# Shaping a nanobody against an Imm1 family immunity protein

A tryptophan in a surface loop is the landmark of this binding site on the target, an Imm1 family immunity protein from Umezawaea. The starting nanobody meets it with both framework residues and its complementarity-determining regions (CDRs).

Target sequence: MVALNAWYGDELISLHGADDLNVLLDRMTREHAGAQAPPLLQISRRERGSWAILHIGLNHDRGVVGHTDKSGAVLSTDGTAPTGPQLTYDHRGEPHPMPSNAEVPAANVRQAAHDFLQANGARPTCVRWQVTVSPAD

Starting nanobody: EVQLVESGGGLVQTGDSLRLSCAASGSTIRFSHIAWFRQAPGKQRELVARVIASSKAYYADFAKVRFTISRDTAKQTVYLQMSSLRPEDTAVYYCAVVYRMRLYWGQGTQVTVSS

Computed backbone of the complex, before any changes:
């Protein structure tokens, strides 16, 4: 059963389970090692009844994850104040600024993707979240 | 920024059709996720229909046969065509889009279906 749709840039990829997800996450890490602005992968459930979206960015041993549903959008946080320079990820060719505290260990980002798959799009609990407000550019 | 304005709601009779519109303002915007939700009095907001990027549309069971989501990219407008309306379709209908990882809502348009 195909469980997720993933948008990697403009490429639509069907993910049939955890193995496919790992292959895609590994590919993303490999293809963009050292990139100025690592890409944001966009993942949604294919099954009906769910309107939730997970965004994944990986940057070496760190990354970001965003969860959007009808209640709003949240972004990962390491729990500290966002006092550093903004981070930048590439969302389908457009730079997407992130607060400096959005990056968490890549292992946690990968786990969030798997939890999203297994929990039918529910917000993963393995990551701390901050509320996403209007982008302050 | 993105602003959404719904229109096309109103009072209609059972069996009537309505087309809801959701106009987006801003420069060129590529919507990656477009959805219609509705909220009846005393109920939670529920998904009616969605389109994610170039994928096929998804519809809730109650909407699958009677409603159609579409878009006109030249006008930056999203539509919900509703047919065979019933009193249980009475709700405020909201357009929602995801742009740059942010969720934007319109203010909603009231649809009231009388017996």

All structures and effects on binding described here are computed predictions, not laboratory measurements. Numbering runs sequentially along each chain rather than following an antibody scheme. Each candidate is made from, and compared with, the baseline: the best design so far.

## 1. His33Glu/Val98Lys

His33 in CDR1 hydrogen-bonds to target Gln42 and touches Ile53, while Val98 in CDR3 rests against target Trp51, Ile53 and Thr68. What happens when both become charged?

Result: The candidate is far less likely to bind, by the model, and has no reliable pose. Burying charge against a largely nonpolar patch is probably costly, though neither mutation can be blamed alone.

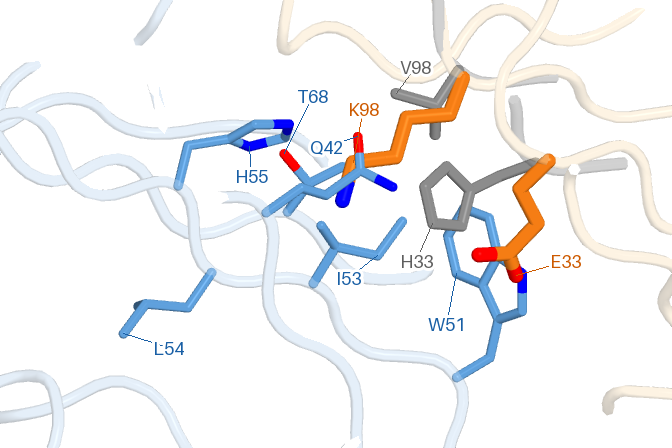
His33Glu/Val98Lys is overlaid on the baseline pose, with old side chains gray, new ones orange, and target residues including Gln42, Trp51 and Ile53 blue. Throughout, dashed lines are the polar contacts of just the one model drawn; the text follows the consensus of the predictions, so the two can differ.

## 2. Tyr99Ile

Tyr99 in CDR3 only grazes target Glu94. How does isoleucine fare there?

Result: The modelled interaction gets weaker, and the nanobody's placement becomes uncertain. So faint a contact does not explain this; the ring may help shape CDR3.

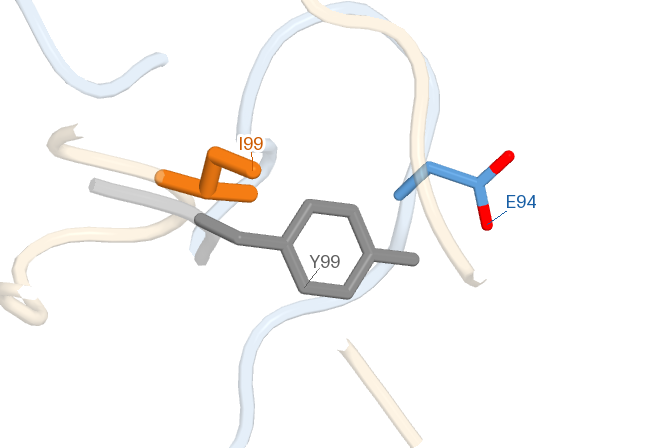
Tyr99Ile is shown beside target Glu94.

## 3. Ser32Tyr/Arg102Gln

Ser32 in CDR1 has no consistent target contact. Arg102 in CDR3 lies along target Thr132 to Pro135, hydrogen-bonding to Ser134. What does changing both do?

Result: The pair is predicted to be beneficial and enters the baseline. Tyr32 leans on target Arg92, Gln102 hydrogen-bonds to target Thr132, and framework Leu47 reaches target Gly49. Either the added ring or the new hydrogen bond could account for the gain.

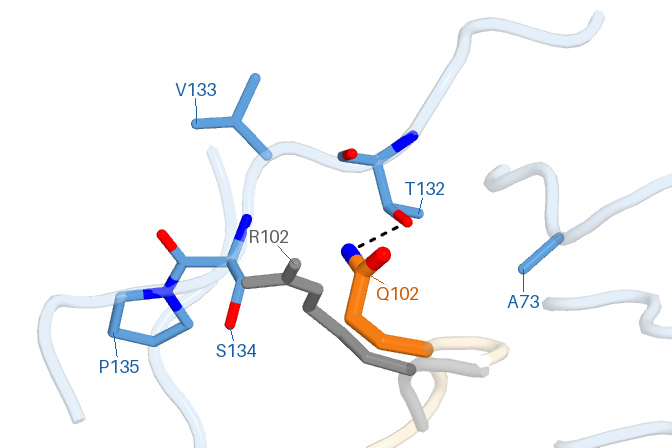
Arg102Gln is shown with target Thr132, Val133, Ser134 and Pro135.

## 4. His33Asn

Binder His33 sits against target Gln42 and Ile53, hydrogen-bonding to the former. What if a small amide replaces its ring?

Result: The modelled interaction gets much stronger, and this becomes the baseline. Asn33 keeps the hydrogen bond and touches target Trp51 and Ile53. Binder Ile52 also reaches Trp51, and binder Ser54 bonds to target Trp7, although framework Leu47 loses its contacts. The smaller side chain plausibly lets CDR1 and CDR2 settle closer.

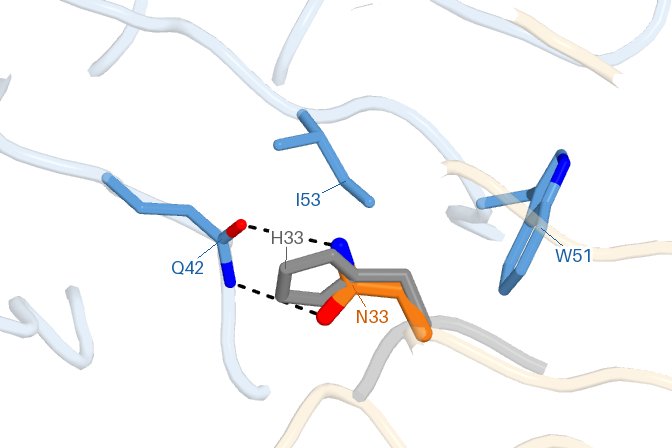
His33Asn is shown with target Gln42, Trp51 and Ile53.

## 5. Ala35Tyr

Ala35 in CDR1 lies against target Trp51. How does an aromatic ring compare with its methyl group?

Result: The mutation is predicted to destabilize the complex greatly. Tyr35 merely brushes target Ile53, binder Asn33 loses its hydrogen bond, and binder Ile52 leaves target Ser44 and Trp51. There is probably no room for a ring.

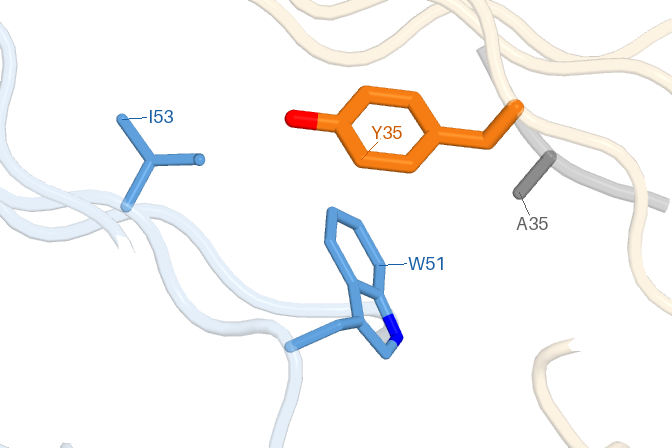
Ala35Tyr is shown with target Trp51 and Ile53.

## 6. Ser54Ile/Val98Tyr

Ser54 in CDR2 hydrogen-bonds to target Trp7, and binder Val98 contacts target Trp51, Ile53 and Thr68. What follows from enlarging both?

Result: This candidate is less likely to bind, by the model. Tyr98 keeps valine's partners and adds target His55, but Ile54 cannot make serine's hydrogen bond. That loss, or crowding around Tyr98, may outweigh the extra contact.

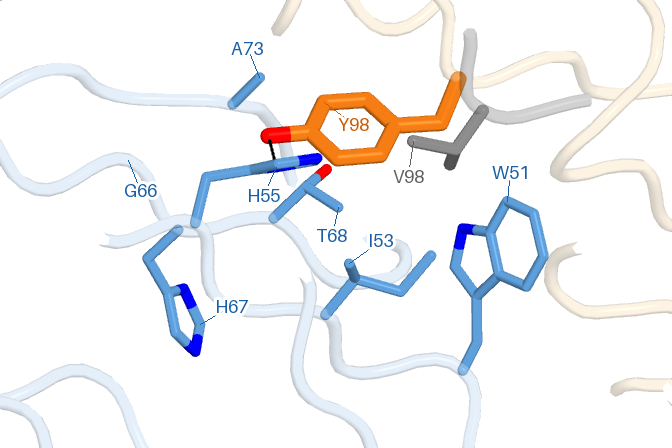
Val98Tyr is shown among target Trp51, Ile53, His55 and Thr68.

## 7. Arg50Trp/Gln102His

Arg50 in CDR2 touches target Trp51 and hydrogen-bonds to the target backbone at Arg45, Glu47 and Ser50. Binder Gln102 bonds to target Thr132 and the Val133 backbone. What do rings do at these positions?

Result: The pair is predicted to be neutral, so the baseline stays. Those hydrogen bonds vanish, as does binder Asn33's, but Trp50 covers target Ser44, Arg45 and Trp51, and His102 meets target Ser134 and Pro135. New packing may offset the lost polar contacts.

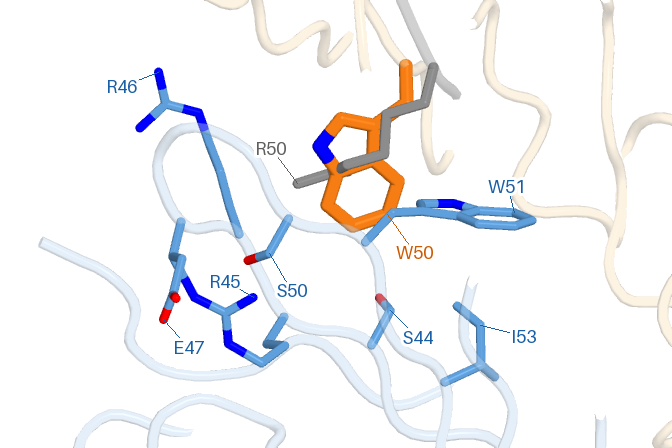
Arg50Trp is shown with target Ser44, Arg45, Glu47 and Trp51.

## 8. Arg50Phe

Binder Arg50 bonds to the target backbone beside Trp51. What does phenylalanine do in its place?

Result: The prediction is strongly deleterious. Phe50 retains only the Trp51 contact, and binder Asn33 and Ile52 lose contacts too. Phenylalanine seems to offer neither arginine's hydrogen bonds nor tryptophan's breadth, although tryptophan was tested only alongside another mutation.

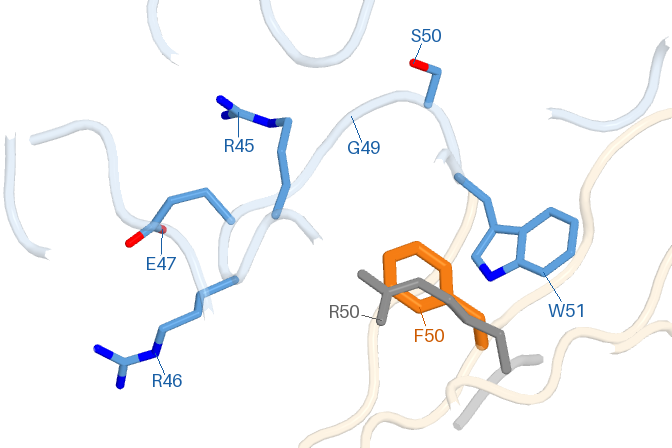
Arg50Phe is shown with target Arg45, Glu47, Ser50 and Trp51.

## 9. Ala35Ser

Binder Ala35 presses on target Trp51. What difference does an added hydroxyl make?

Result: Binding becomes far less likely, by the model, and no dependable pose emerges. Taken with Ala35Tyr, this suggests a tight, nonpolar space where a hydroxyl would lack a partner.

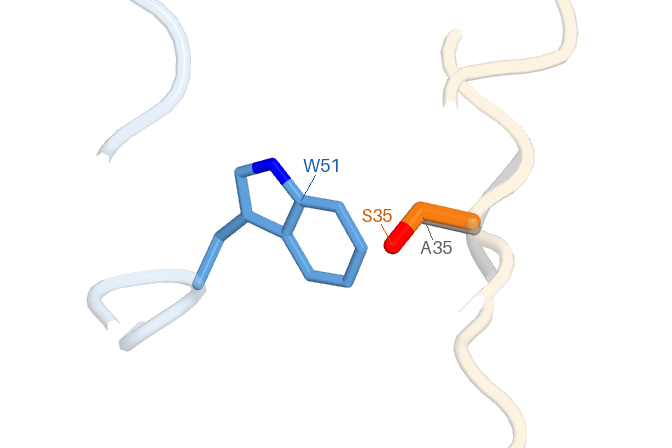
Ala35Ser is overlaid on the baseline pose beside target Trp51.

## 10. Ser55Gly/Gln102Arg

Ser55 in CDR2 touches target Trp7, while binder Gln102 bonds to target Thr132 and Val133. What if the first loses its side chain and the second reverts to arginine?

Result: The modelled interaction gets much weaker. Arg102 bonds to target Val133 and Ser134 but leaves Thr132, and binder Gly55 and Ile52 both part from target Trp7. A loosened CDR2 may contribute, but the two mutations' effects cannot be separated.

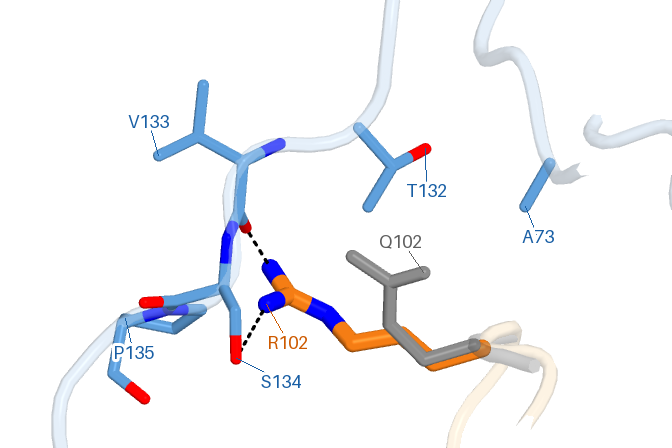
Gln102Arg is shown along target Thr132 to Pro135.

## 11. Asn33Tyr

Binder Asn33 hydrogen-bonds to target Gln42 and touches Trp51 and Ile53. How does tyrosine compare?

Result: It is predicted to destabilize the complex. Tyr33 keeps the packing but drops the hydrogen bond, and binder Ile52 loses target Trp7, Ser44 and Trp51. As the comparison with histidine also suggests, a compact amide seems to fit better than a ring.

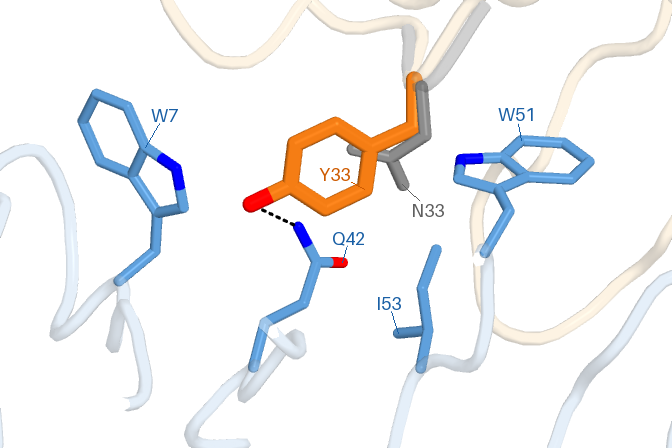
Asn33Tyr is shown with target Trp7, Gln42, Trp51 and Ile53.

## 12. Tyr104Gln

Tyr104 in CDR3 makes no lasting contact with the target. What happens when it becomes glutamine?

Result: The mutation is predicted to be highly deleterious. Gln104 also stays clear of the target, so direct contacts offer no explanation. Binder Asn33 loses its hydrogen bond and Ile52 shifts partners, hinting that the tyrosine supports the nanobody's binding shape.

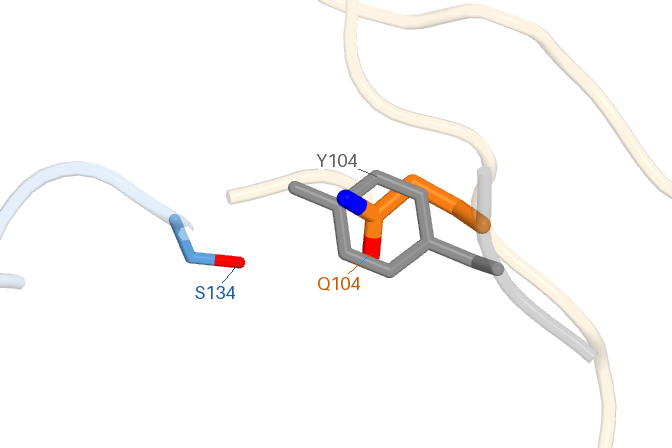
Tyr104Gln is shown with target Ser134.

## 13. Ser54Gly/Leu103Gly

Binder Ser54 bonds to target Trp7, and Leu103 in CDR3 rests on target Lys70 and Gly72. What comes of removing both side chains?

Result: The modelled interaction is essentially unchanged, and the baseline stays. Both glycines give up those contacts, while binder Tyr32 meets target Trp7 and binder Leu47 meets target Gly49. The removed side chains may matter little, or the new contacts may compensate.

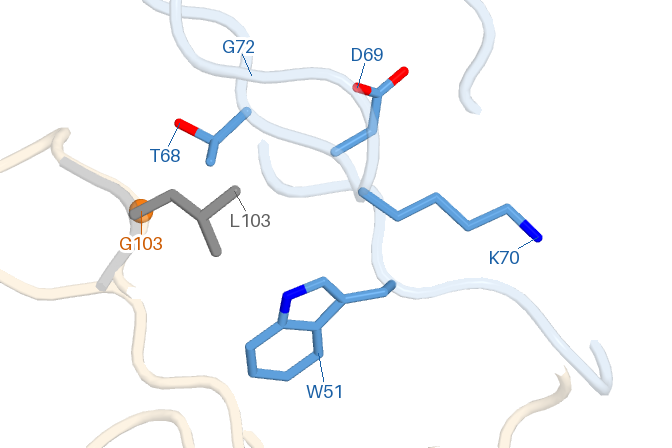
Leu103Gly is shown with target Thr68, Lys70 and Gly72.

## 14. Ala53Gly

Ala53 in CDR2 sits against target Trp7. What is the effect of deleting its methyl group?

Result: The mutation is predicted to stabilize the complex and joins the baseline. Gly53 only skims target Trp7 and Gln42, and binder Tyr32 replaces Phe31 against target Arg92. These contacts do not clearly explain the gain; glycine may let the CDR2 backbone relax.

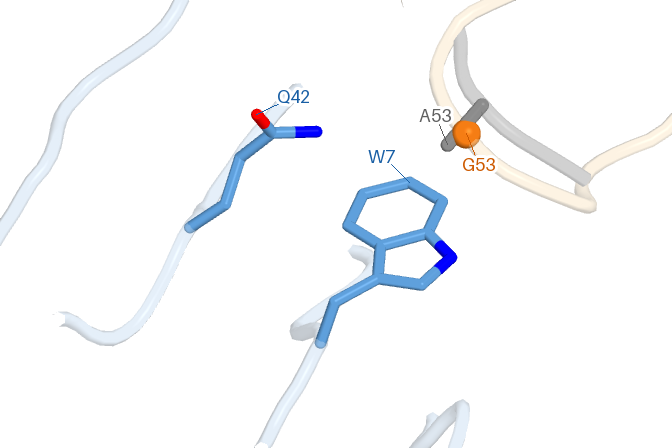
Ala53Gly is shown with target Trp7 and Gln42.

## 15. Arg30Asn/Ile34Ala

In CDR1, Arg30 lies near the similarly charged target Arg92, and Ile34 scarcely reaches target Trp51. What happens when both shrink?

Result: The candidate is about as likely to bind, by the model, and is not kept. Asn30 and Ala34 make only glancing contact with the same partners. Any relief of repulsion may be offset by binder Arg100 losing its salt bridge to target Glu94.

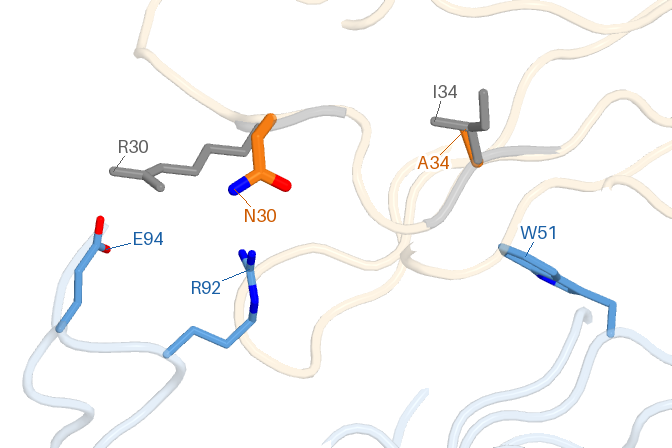
Arg30Asn/Ile34Ala is shown with target Trp51, Arg92 and Glu94.

## The resulting design

The best design is candidate 14, carrying Ser32Tyr/His33Asn/Ala53Gly/Arg102Gln. By the model, it is far more likely to bind than the starting nanobody, and its interface is confidently predicted.

Final sequence: EVQLVESGGGLVQTGDSLRLSCAASGSTIRFYNIAWFRQAPGKQRELVARVIGSSKAYYADFAKVRFTISRDTAKQTVYLQMSSLRPEDTAVYYCAVVYRMQLYWGQGTQVTVSS

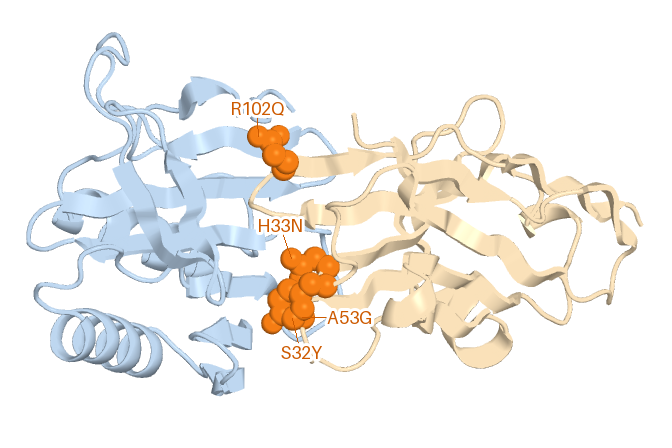
The whole final complex is shown with the target pale blue, the binder pale orange, and side chains that differ from the start as orange spheres.

## What this target wants

The predictions favor a close fit around target Trp51 and Ile53. On the binder, that means a small nonpolar Ala35, a compact Asn33 that hydrogen-bonds to target Gln42, and hydrophobic Ile52 and Val98. Binder Arg50 secures the neighboring target backbone; tryptophan may be tolerated there, but phenylalanine is disfavored.

Near target Trp7, the favored design has glycine at binder position 53, serines at 54 and 55, and Tyr32, which also reaches target Arg92. In CDR3, Gln102 bonds to target Thr132, though its predicted benefit is shared with Tyr32. Binder Arg100 pairs with target Glu94, and binder Met101 meets target Leu40, His55 and Met98. In the framework, Asp61 pairs with target Arg48, while Phe37 and Trp105 flank target Lys70. These framework residues, Arg100 and Met101 are untested by mutation.

The predictions argue against bulk or polarity at binder position 35, rings at 33, and charging 33 and 98 together. They also favor keeping binder Tyr99 and Tyr104, even though these hardly contact the target.